A helical surface that mixes exposed hydrophobic side chains with acidic ones poses a double problem. A binder must cover the nonpolar patches while leaving the neighboring carboxylates in reach of water or of a polar partner. Here the surface belongs to a bacterial bAvd-like domain-containing protein, and the binder is a nanobody (VHH), numbered sequentially along its chain rather than by an antibody scheme.

Target: MSSGSIPTVYVQWETFLHWLLDRTEGFPKRLRFTLTSRIDNRALDVFERLVEARYSRDKINLLSAINRDLEILRLLLRIAHDRRALDHRAFDHATVQIDTTGRMIGGWLRQQRQRSNTR

Starting nanobody: DVQLQASGGGSVQAGGSLRLSCVASQNLSDMPAVGWYRQVPGSQRERVALIAKGNIAYAGSVEGRFTISRDNAKNSIYLQMNNLKPEDSAVYYCRAFRGGGYWGQGTQVTVSS

A model of the two together, with the target as the first chain:
Amino acid sequence: MSSGSIPTVYVQWETFLHWLLDRTEGFPKRLRFTLTSRIDNRALDVFERLVEARYSRDKINLLSAINRDLEILRLLLRIAHDRRALDHRAFDHATVQIDTTGRMIGGWLRQQRQRSNTR
Amino acid sequence: DVQLQASGGGSVQAGGSLRLSCVASQNLSDMPAVGWYRQVPGSQRERVALIAKGNIAYAGSVEGRFTISRDNAKNSIYLQMNNLKPEDSAVYYCRAFRGGGYWGQGTQVTVSS
Repeated sequence: MSSGSIPTVYVQWETFLHWLLDRTEGFPKRLRFTLTSRIDNRALDVFERLVEARYSRDKINLLSAINRDLEILRLLLRIAHDRRALDHRAFDHATVQIDTTGRMIGGWLRQQRQRSNTR
Repeated sequence: DVQLQASGGGSVQAGGSLRLSCVASQNLSDMPAVGWYRQVPGSQRERVALIAKGNIAYAGSVEGRFTISRDNAKNSIYLQMNNLKPEDSAVYYCRAFRGGGYWGQGTQVTVSS
């Protein structure tokens, strides 16, 4: 049985997305067109790829792209923390949520690779 | 599920303007983000404009020429497109980021030289 987490990972990310957009709304104005927009867009890219992966035959490529998006998002959020746009508690929370999502994606990806190799 | 219906496309000459509209089936004020996308056949959809809570963002290729707005009272999102170029030709879609989200039918924009 797959992890059954397709709906779960989607709900996990949608909940995090609401929280994250509330945080980035509060970022300093001078970061709006650089850091804020990059974080928001990357998080929405993850959301869109999760939705597409539910119905696509190309799940392995989509899930791998999500992993790359999560890595980029971790880096962007660290920069936001270094620039004091995100306090330490918020950065820790975001890290936990991204790691949780990453574990769900990793499990889903392993399942898909096993299915491709099975006769 | 939120359904969104885009309209207002058409044919214009380069340098012209169009205004796209998108009507949502549910209350837009509950949605954390809304956006406009475009797609040329054979390519992936590209996000060209986004409202995310109080933040607005544009793709670099359209910044200064396109303006996104929304009217929560009418459950509508708009895209004002000015100084259109042939490379803006695409099917345009709107999206809200709540629930699964759906790509409804888009509206075709064709810009001729």

All structures and outcomes here are computed by comparing predicted complexes, and none is measured.

At the start, the nanobody's A33, L50 and F97 gather around target L44, while its A52 and K53 rest on target L21. Framework residues Y37 and R47 engage target E48, and binder K53 pairs with target D22. Each candidate carries mutations in the nanobody and is compared with the reference, the best design up to that point.

The first candidate is G101F, at a CDR3 glycine with no steady target contact. It comes out ahead in the prediction and becomes the reference. The new ring packs on target V51, probably helping by covering nonpolar surface that glycine cannot reach.

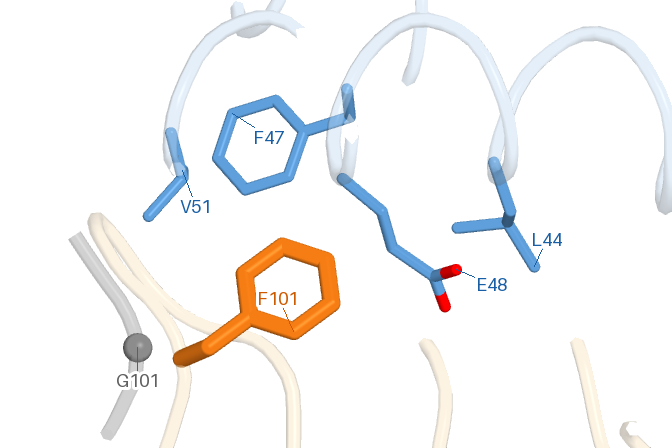
G101F is shown near target L44, F47, E48 and V51, with the old side chain gray, the new one orange and target residues blue. Here and below, any dashes link polar atoms that lie close in one sampled model; the discussion ignores those that don't recur across predictions.

P32Y/A52L enlarges a CDR1 proline that rests on target H18 and the CDR2 alanine beside target L21. The pair is predicted to weaken binding greatly. No reliable pose emerges, so the contacts cannot show which larger side chain is at fault.

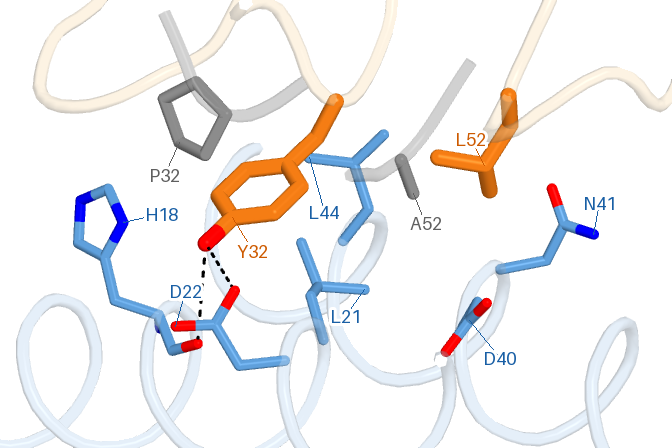
P32Y/A52L is shown with target H18, L21, D22, D40, N41 and L44.

A52L/N55K combines the same leucine with a change to CDR2 N55, which hydrogen-bonds to the backbone of target T24 and touches T36. This candidate falls far behind in the prediction. The nanobody shifts, putting L52 on target L17 and K55 in salt bridges with target D22 and E25, while its P32, A33 and K53 lose their packing. Both candidates with A52L fare poorly, suggesting little room at position 52, although neither isolates it.

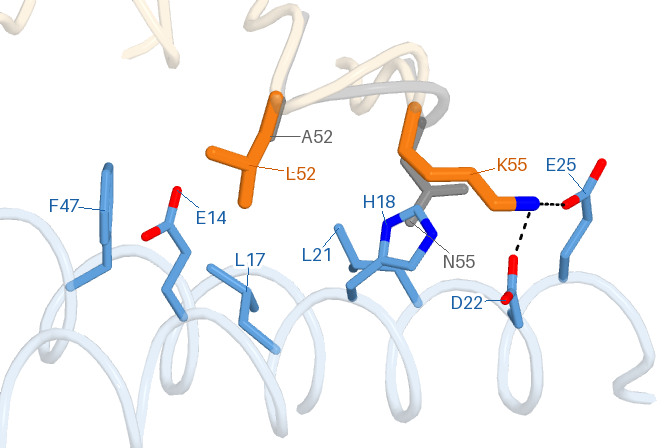
A52L/N55K is shown in superposed designs, with target E14, L17, H18, L21, D22, E25 and F47.

L50M alters the CDR2 leucine that packs on target L44. Predicted binding weakens. Methionine keeps that contact and reaches target D40 and N41, but binder A52 leaves target L21 and binder G54 loses its backbone hydrogen bond to target E25. The longer side chain may unseat the rest of the loop.

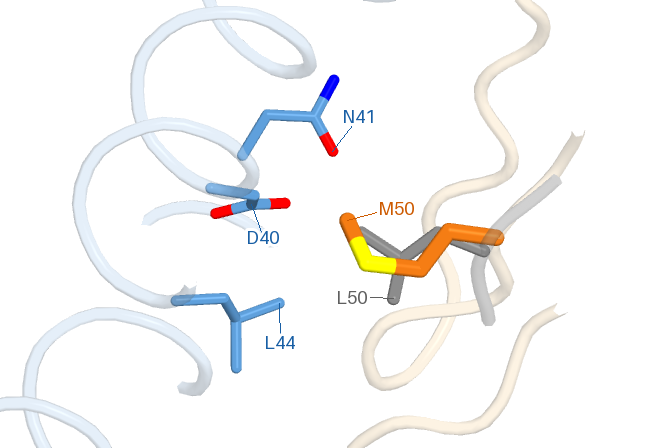
L50M is shown with target D40, N41 and L44.

P32R/F101Y puts a charge in place of the proline on target H18 and adds a hydroxyl to the ring on target V51. It comes out far behind, with no dependable predicted pose. Both mutations bring polar groups to packing positions, which may be costly, but their effects cannot be separated.

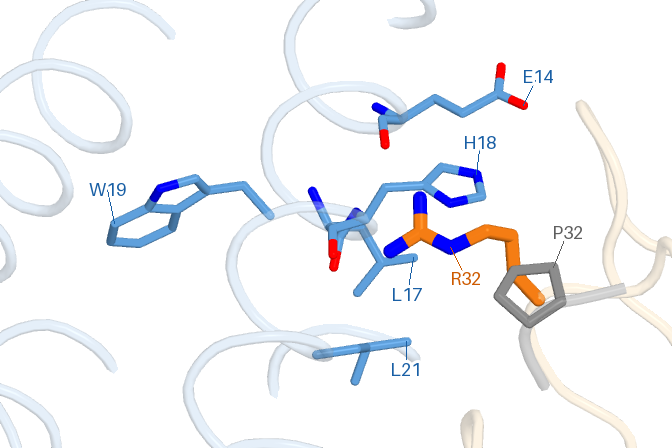
P32R is laid onto the reference pose, near target E14, L17, H18, W19 and L21.

P32Y/A57F places aromatic rings at the proline against target H18 and at a CDR2 alanine against target S37. The prediction puts it ahead, and both mutations join the reference. Y32 spreads over target E14, L17, H18 and L21 and hydrogen-bonds to E14, while F57 covers target T36, S37 and D40. Binder N55 also gains a hydrogen bond to target R32, and the G100 backbone gains one to target E14. Tyrosine seems suited to this mixed patch, offering a ring to the leucines and a hydroxyl to the carboxylate, though the credit belongs to the pair. Its acceptance here casts further suspicion on A52L.

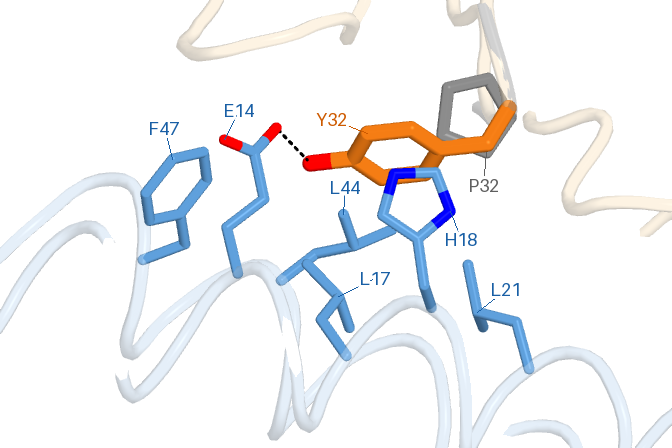
P32Y is shown with target E14, L17, H18, L21, L44 and F47.

L28I changes the branching of a CDR1 residue that has no steady contact with the target. It is predicted to strengthen binding and is carried forward. Isoleucine makes no steady contact either, and binder N55 loses its hydrogen bond to target R32, so the contacts do not explain the gain.

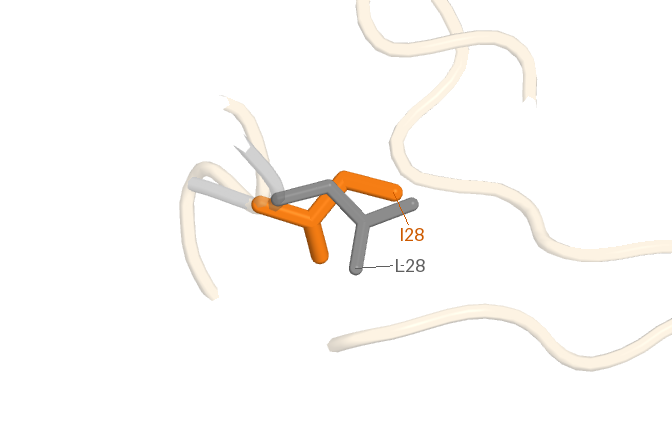
L28I is shown with no target residue close enough to draw.

Y32W/F97Y changes the tyrosine bonded to target E14 and the CDR3 phenylalanine lying on target L44, F47 and E48. The prediction places it far behind and yields no trustworthy pose. Tryptophan may be too broad for its patch, or the added hydroxyl at position 97 may be buried without a partner.

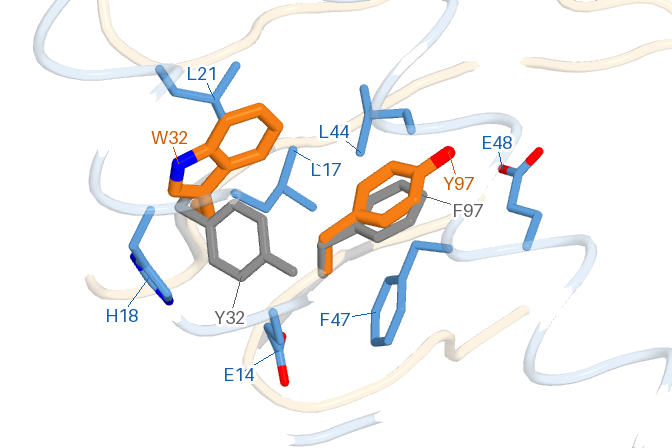
Y32W/F97Y is laid onto the reference pose, with target E14, L17, H18, L21, L44, F47 and E48.

N55S/F97Y makes the same change over target L44, F47 and E48 and shortens binder N55, which now only grazes the target around T24 and E25. Predicted binding is much weaker, again without a settled pose. The shared F97Y is the natural suspect, since burying a hydroxyl costs it its water, but it is never tested alone.

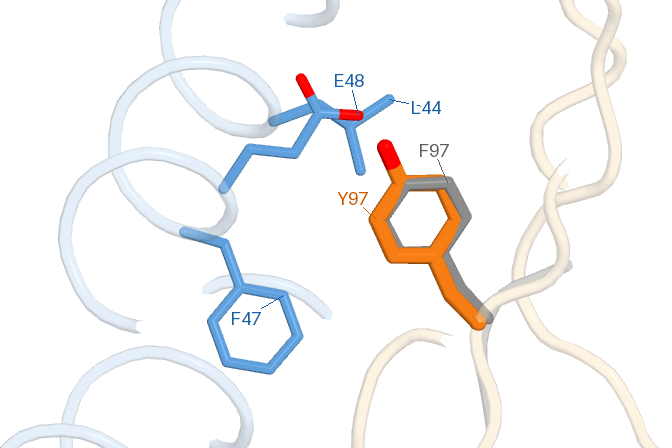
F97Y is laid onto the reference pose, beside target L44, F47 and E48.

A33L/G100N enlarges the CDR1 alanine on target L44 and the CDR3 glycine whose backbone bonds to target E14. This pair finishes far behind in the prediction. In a shifted pose, L33 meets target F47, N100 merely brushes target V51 and Y55, and binder Y32 leaves target L17 and L21. Added bulk at either position could be displacing the nanobody.

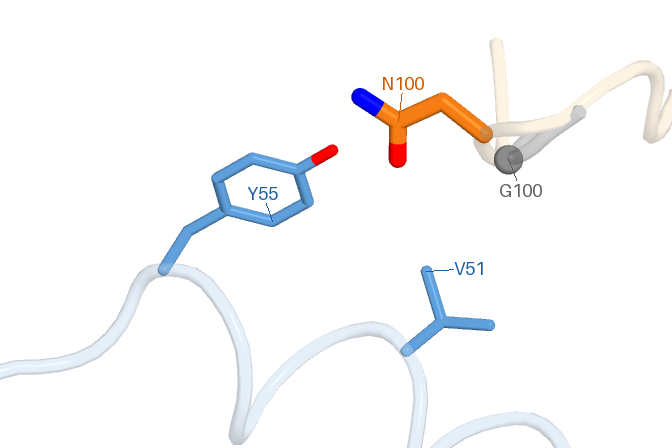
G100N is shown in superposed designs, near target V51 and Y55.

F57Q/G100T replaces the ring covering target R32, T36, S37 and D40, along with the glycine bonded to target E14. A large loss of binding is predicted, and no pose can be assigned with confidence. Glutamine gives up a flat packing face and threonine restricts a flexible backbone, either of which could account for the result.

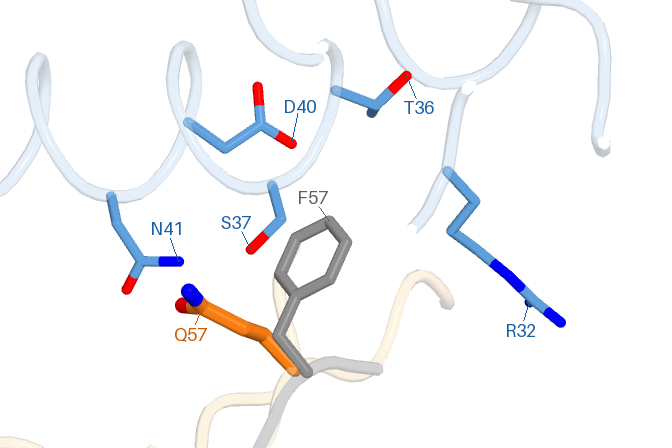
F57Q is laid onto the reference pose, with target R32, T36, S37, D40 and N41.

G99R/F101V alters another CDR3 glycine whose backbone bonds to target E14, and shrinks the ring now packing on target F47, E48 and V51. The candidate lands far behind in the prediction. The nanobody docks differently, with R99 skimming target Y55 and V101 on target E52. Arginine does not pair with E14, so a nearby acid is no guarantee of a salt bridge.

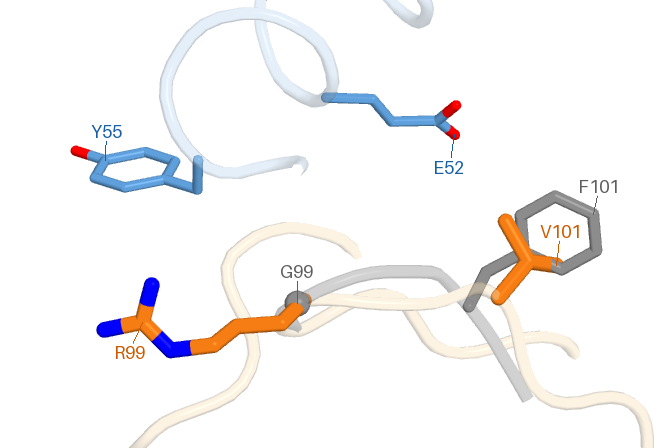
G99R/F101V is shown in superposed designs, with target E52 and Y55.

L50E/G99A puts an acid in place of the leucine on target L44 and adds a methyl group to the glycine at target E14. It is predicted to weaken binding severely and gives no credible pose. A carboxylate is a poor chemical match for a leucine flanked by target D40 and D45, although the alanine may contribute too.

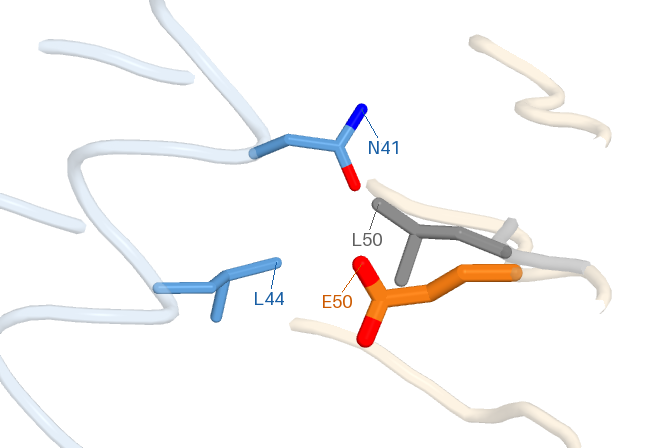
L50E is laid onto the reference pose, near target N41 and L44.

N55Q/F101A lengthens the asparagine in light contact near target T24 and removes the ring from target F47, E48 and V51. The prediction leaves it far behind. The binder adopts another pose, with Q55 hydrogen-bonded to target H18 and A101 on target E52. The similar relocation with G99R/F101V suggests that the ring helps hold CDR3 in place.

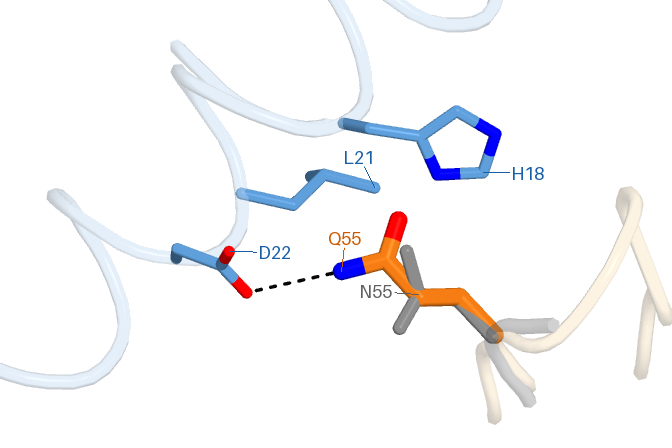
N55Q is shown in superposed designs, with target H18, L21 and D22.

Y32G removes the side chain that spans target E14, L17, H18 and L21. Predicted binding drops sharply. Glycine makes no steady contact, the pose shifts, and binder K53 and G54 lose their hold on target L21, D22 and E25. This single mutation implies that Y32 also helps position the neighboring CDR2, through its packing or through the shape of its loop.

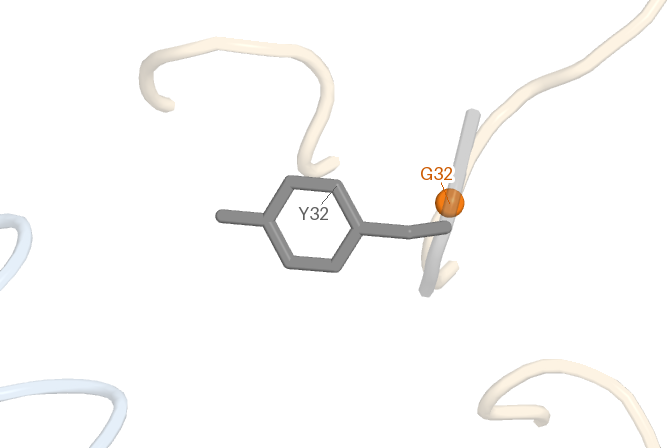
Y32G is shown in superposed designs, with no target residue near enough to draw.

G54K/F57H changes the CDR2 glycine whose backbone bonds to target E25 and the ring over target R32, T36, S37 and D40. It comes out ahead in the prediction and becomes the reference. K54 keeps the backbone bond and adds packing on E25, while H57 still covers T36, S37 and D40 and now hydrogen-bonds to D40. Binder N55 regains its bond to the target T24 backbone, though binder R95 loses packing on target E48. A polar ring and a positive charge both plausibly suit this acidic edge, and neither can take sole credit.

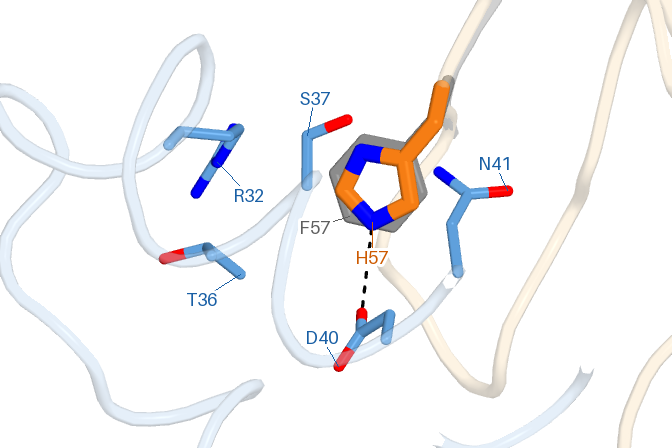
F57H is shown with target R32, T36, S37, D40 and N41.

Y32R/F101I replaces the rings on the target's E14 to L21 patch and on its F47, E48 and V51. The result is a steep fall in predicted binding. The binder's new arginine bonds to target H18 and forms a salt bridge with D22, but does not take over the contacts with E14, L17 and L21. I101 keeps target F47 and E48 but misses V51, and binder G100 loses its bond to target E14. The new charge pair apparently cannot repay these losses.

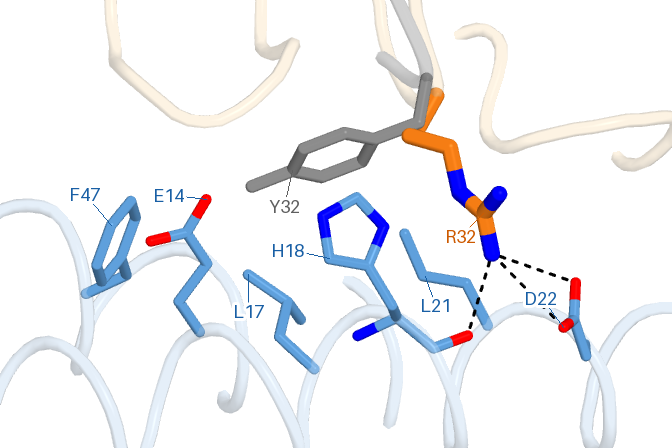
Y32R is shown with target E14, L17, H18, L21, D22 and F47.

G100S adds a small polar side chain to the CDR3 glycine bonded through its backbone to target E14. The prediction is essentially level, and the reference keeps glycine. The serine backbone bonds to target Y10 instead, and binder F101 loses contact with target F47. One hydrogen bond seems to substitute for another, so glycine is not indispensable here.

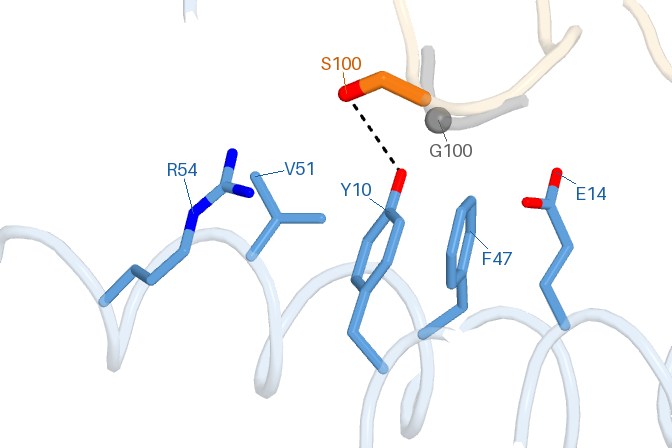
G100S is shown with target Y10, E14, F47, V51 and R54.

L50I/G99D rebranches the leucine on target L44 and places an acid at the glycine bonded to target E14. It trails far behind in the prediction. I50 still packs on L44, whereas the D99 backbone now bonds to target Y55. Repulsion from E14 is possible, but candidates with arginine or alanine at position 99 also fare poorly, so the loss of glycine may matter more. Each of these carries a second mutation, which leaves the cause open.

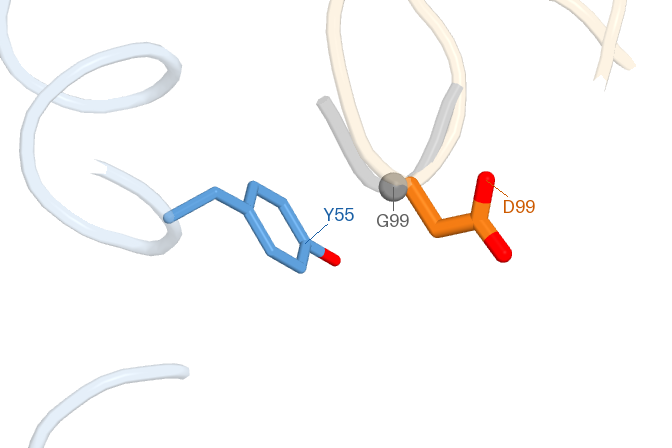
G99D is shown in superposed designs, beside target Y55.

The best design overall is the reference established by G54K/F57H, which differs from the start by L28I/P32Y/G54K/A57H/G101F. It comes out far ahead of the starting nanobody in the prediction, and its interface is modelled with confidence.

Final nanobody: DVQLQASGGGSVQAGGSLRLSCVASQNISDMYAVGWYRQVPGSQRERVALIAKKNIHYAGSVEGRFTISRDNAKNSIYLQMNNLKPEDSAVYYCRAFRGGFYWGQGTQVTVSS

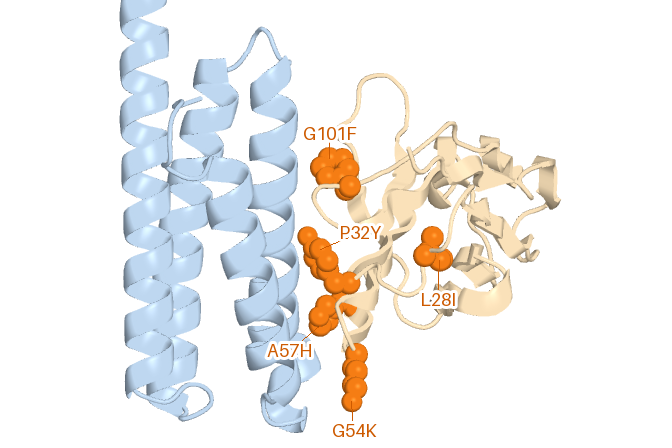
The whole final complex is shown with the target pale blue, the binder pale orange and the side chains that differ from the start as orange spheres.

For this target, the predictions favor well-fitted rings over the hydrophobic patches. Binder position 32 does best with tyrosine, which covers target L17, H18 and L21 and bonds to E14. Phenylalanines at binder positions 97 and 101 cover target L44, F47, E48 and V51, supported by leucine at 50. The clearest evidence concerns positions 32, 50 and 101, where single mutations change the outcome.

Around these patches, the predictions favor polar partners for the target's acids. Binder Y37, R47 and R95 meet E48, R47 also pairs with D45, K53 pairs with D22, K54 lies against E25, and H57 bonds to D40. Binder N55 reaches the backbone of target T24, and the backbones of G99 and G100 reach target E14. Isoleucine is preferred at binder position 28 for reasons the contacts do not reveal.

The predictions argue against stripping the side chain from binder position 32 or putting methionine at 50. With less certainty, because the mutations come in pairs, they also discourage bulk at 33 and 52, a hydroxyl on the ring at 97, an acid at 50, smaller side chains at 101, any replacement of G99, and anything larger than serine at 100. New salt bridges bring no predicted advantage where they come at the expense of the packing that seats the nanobody.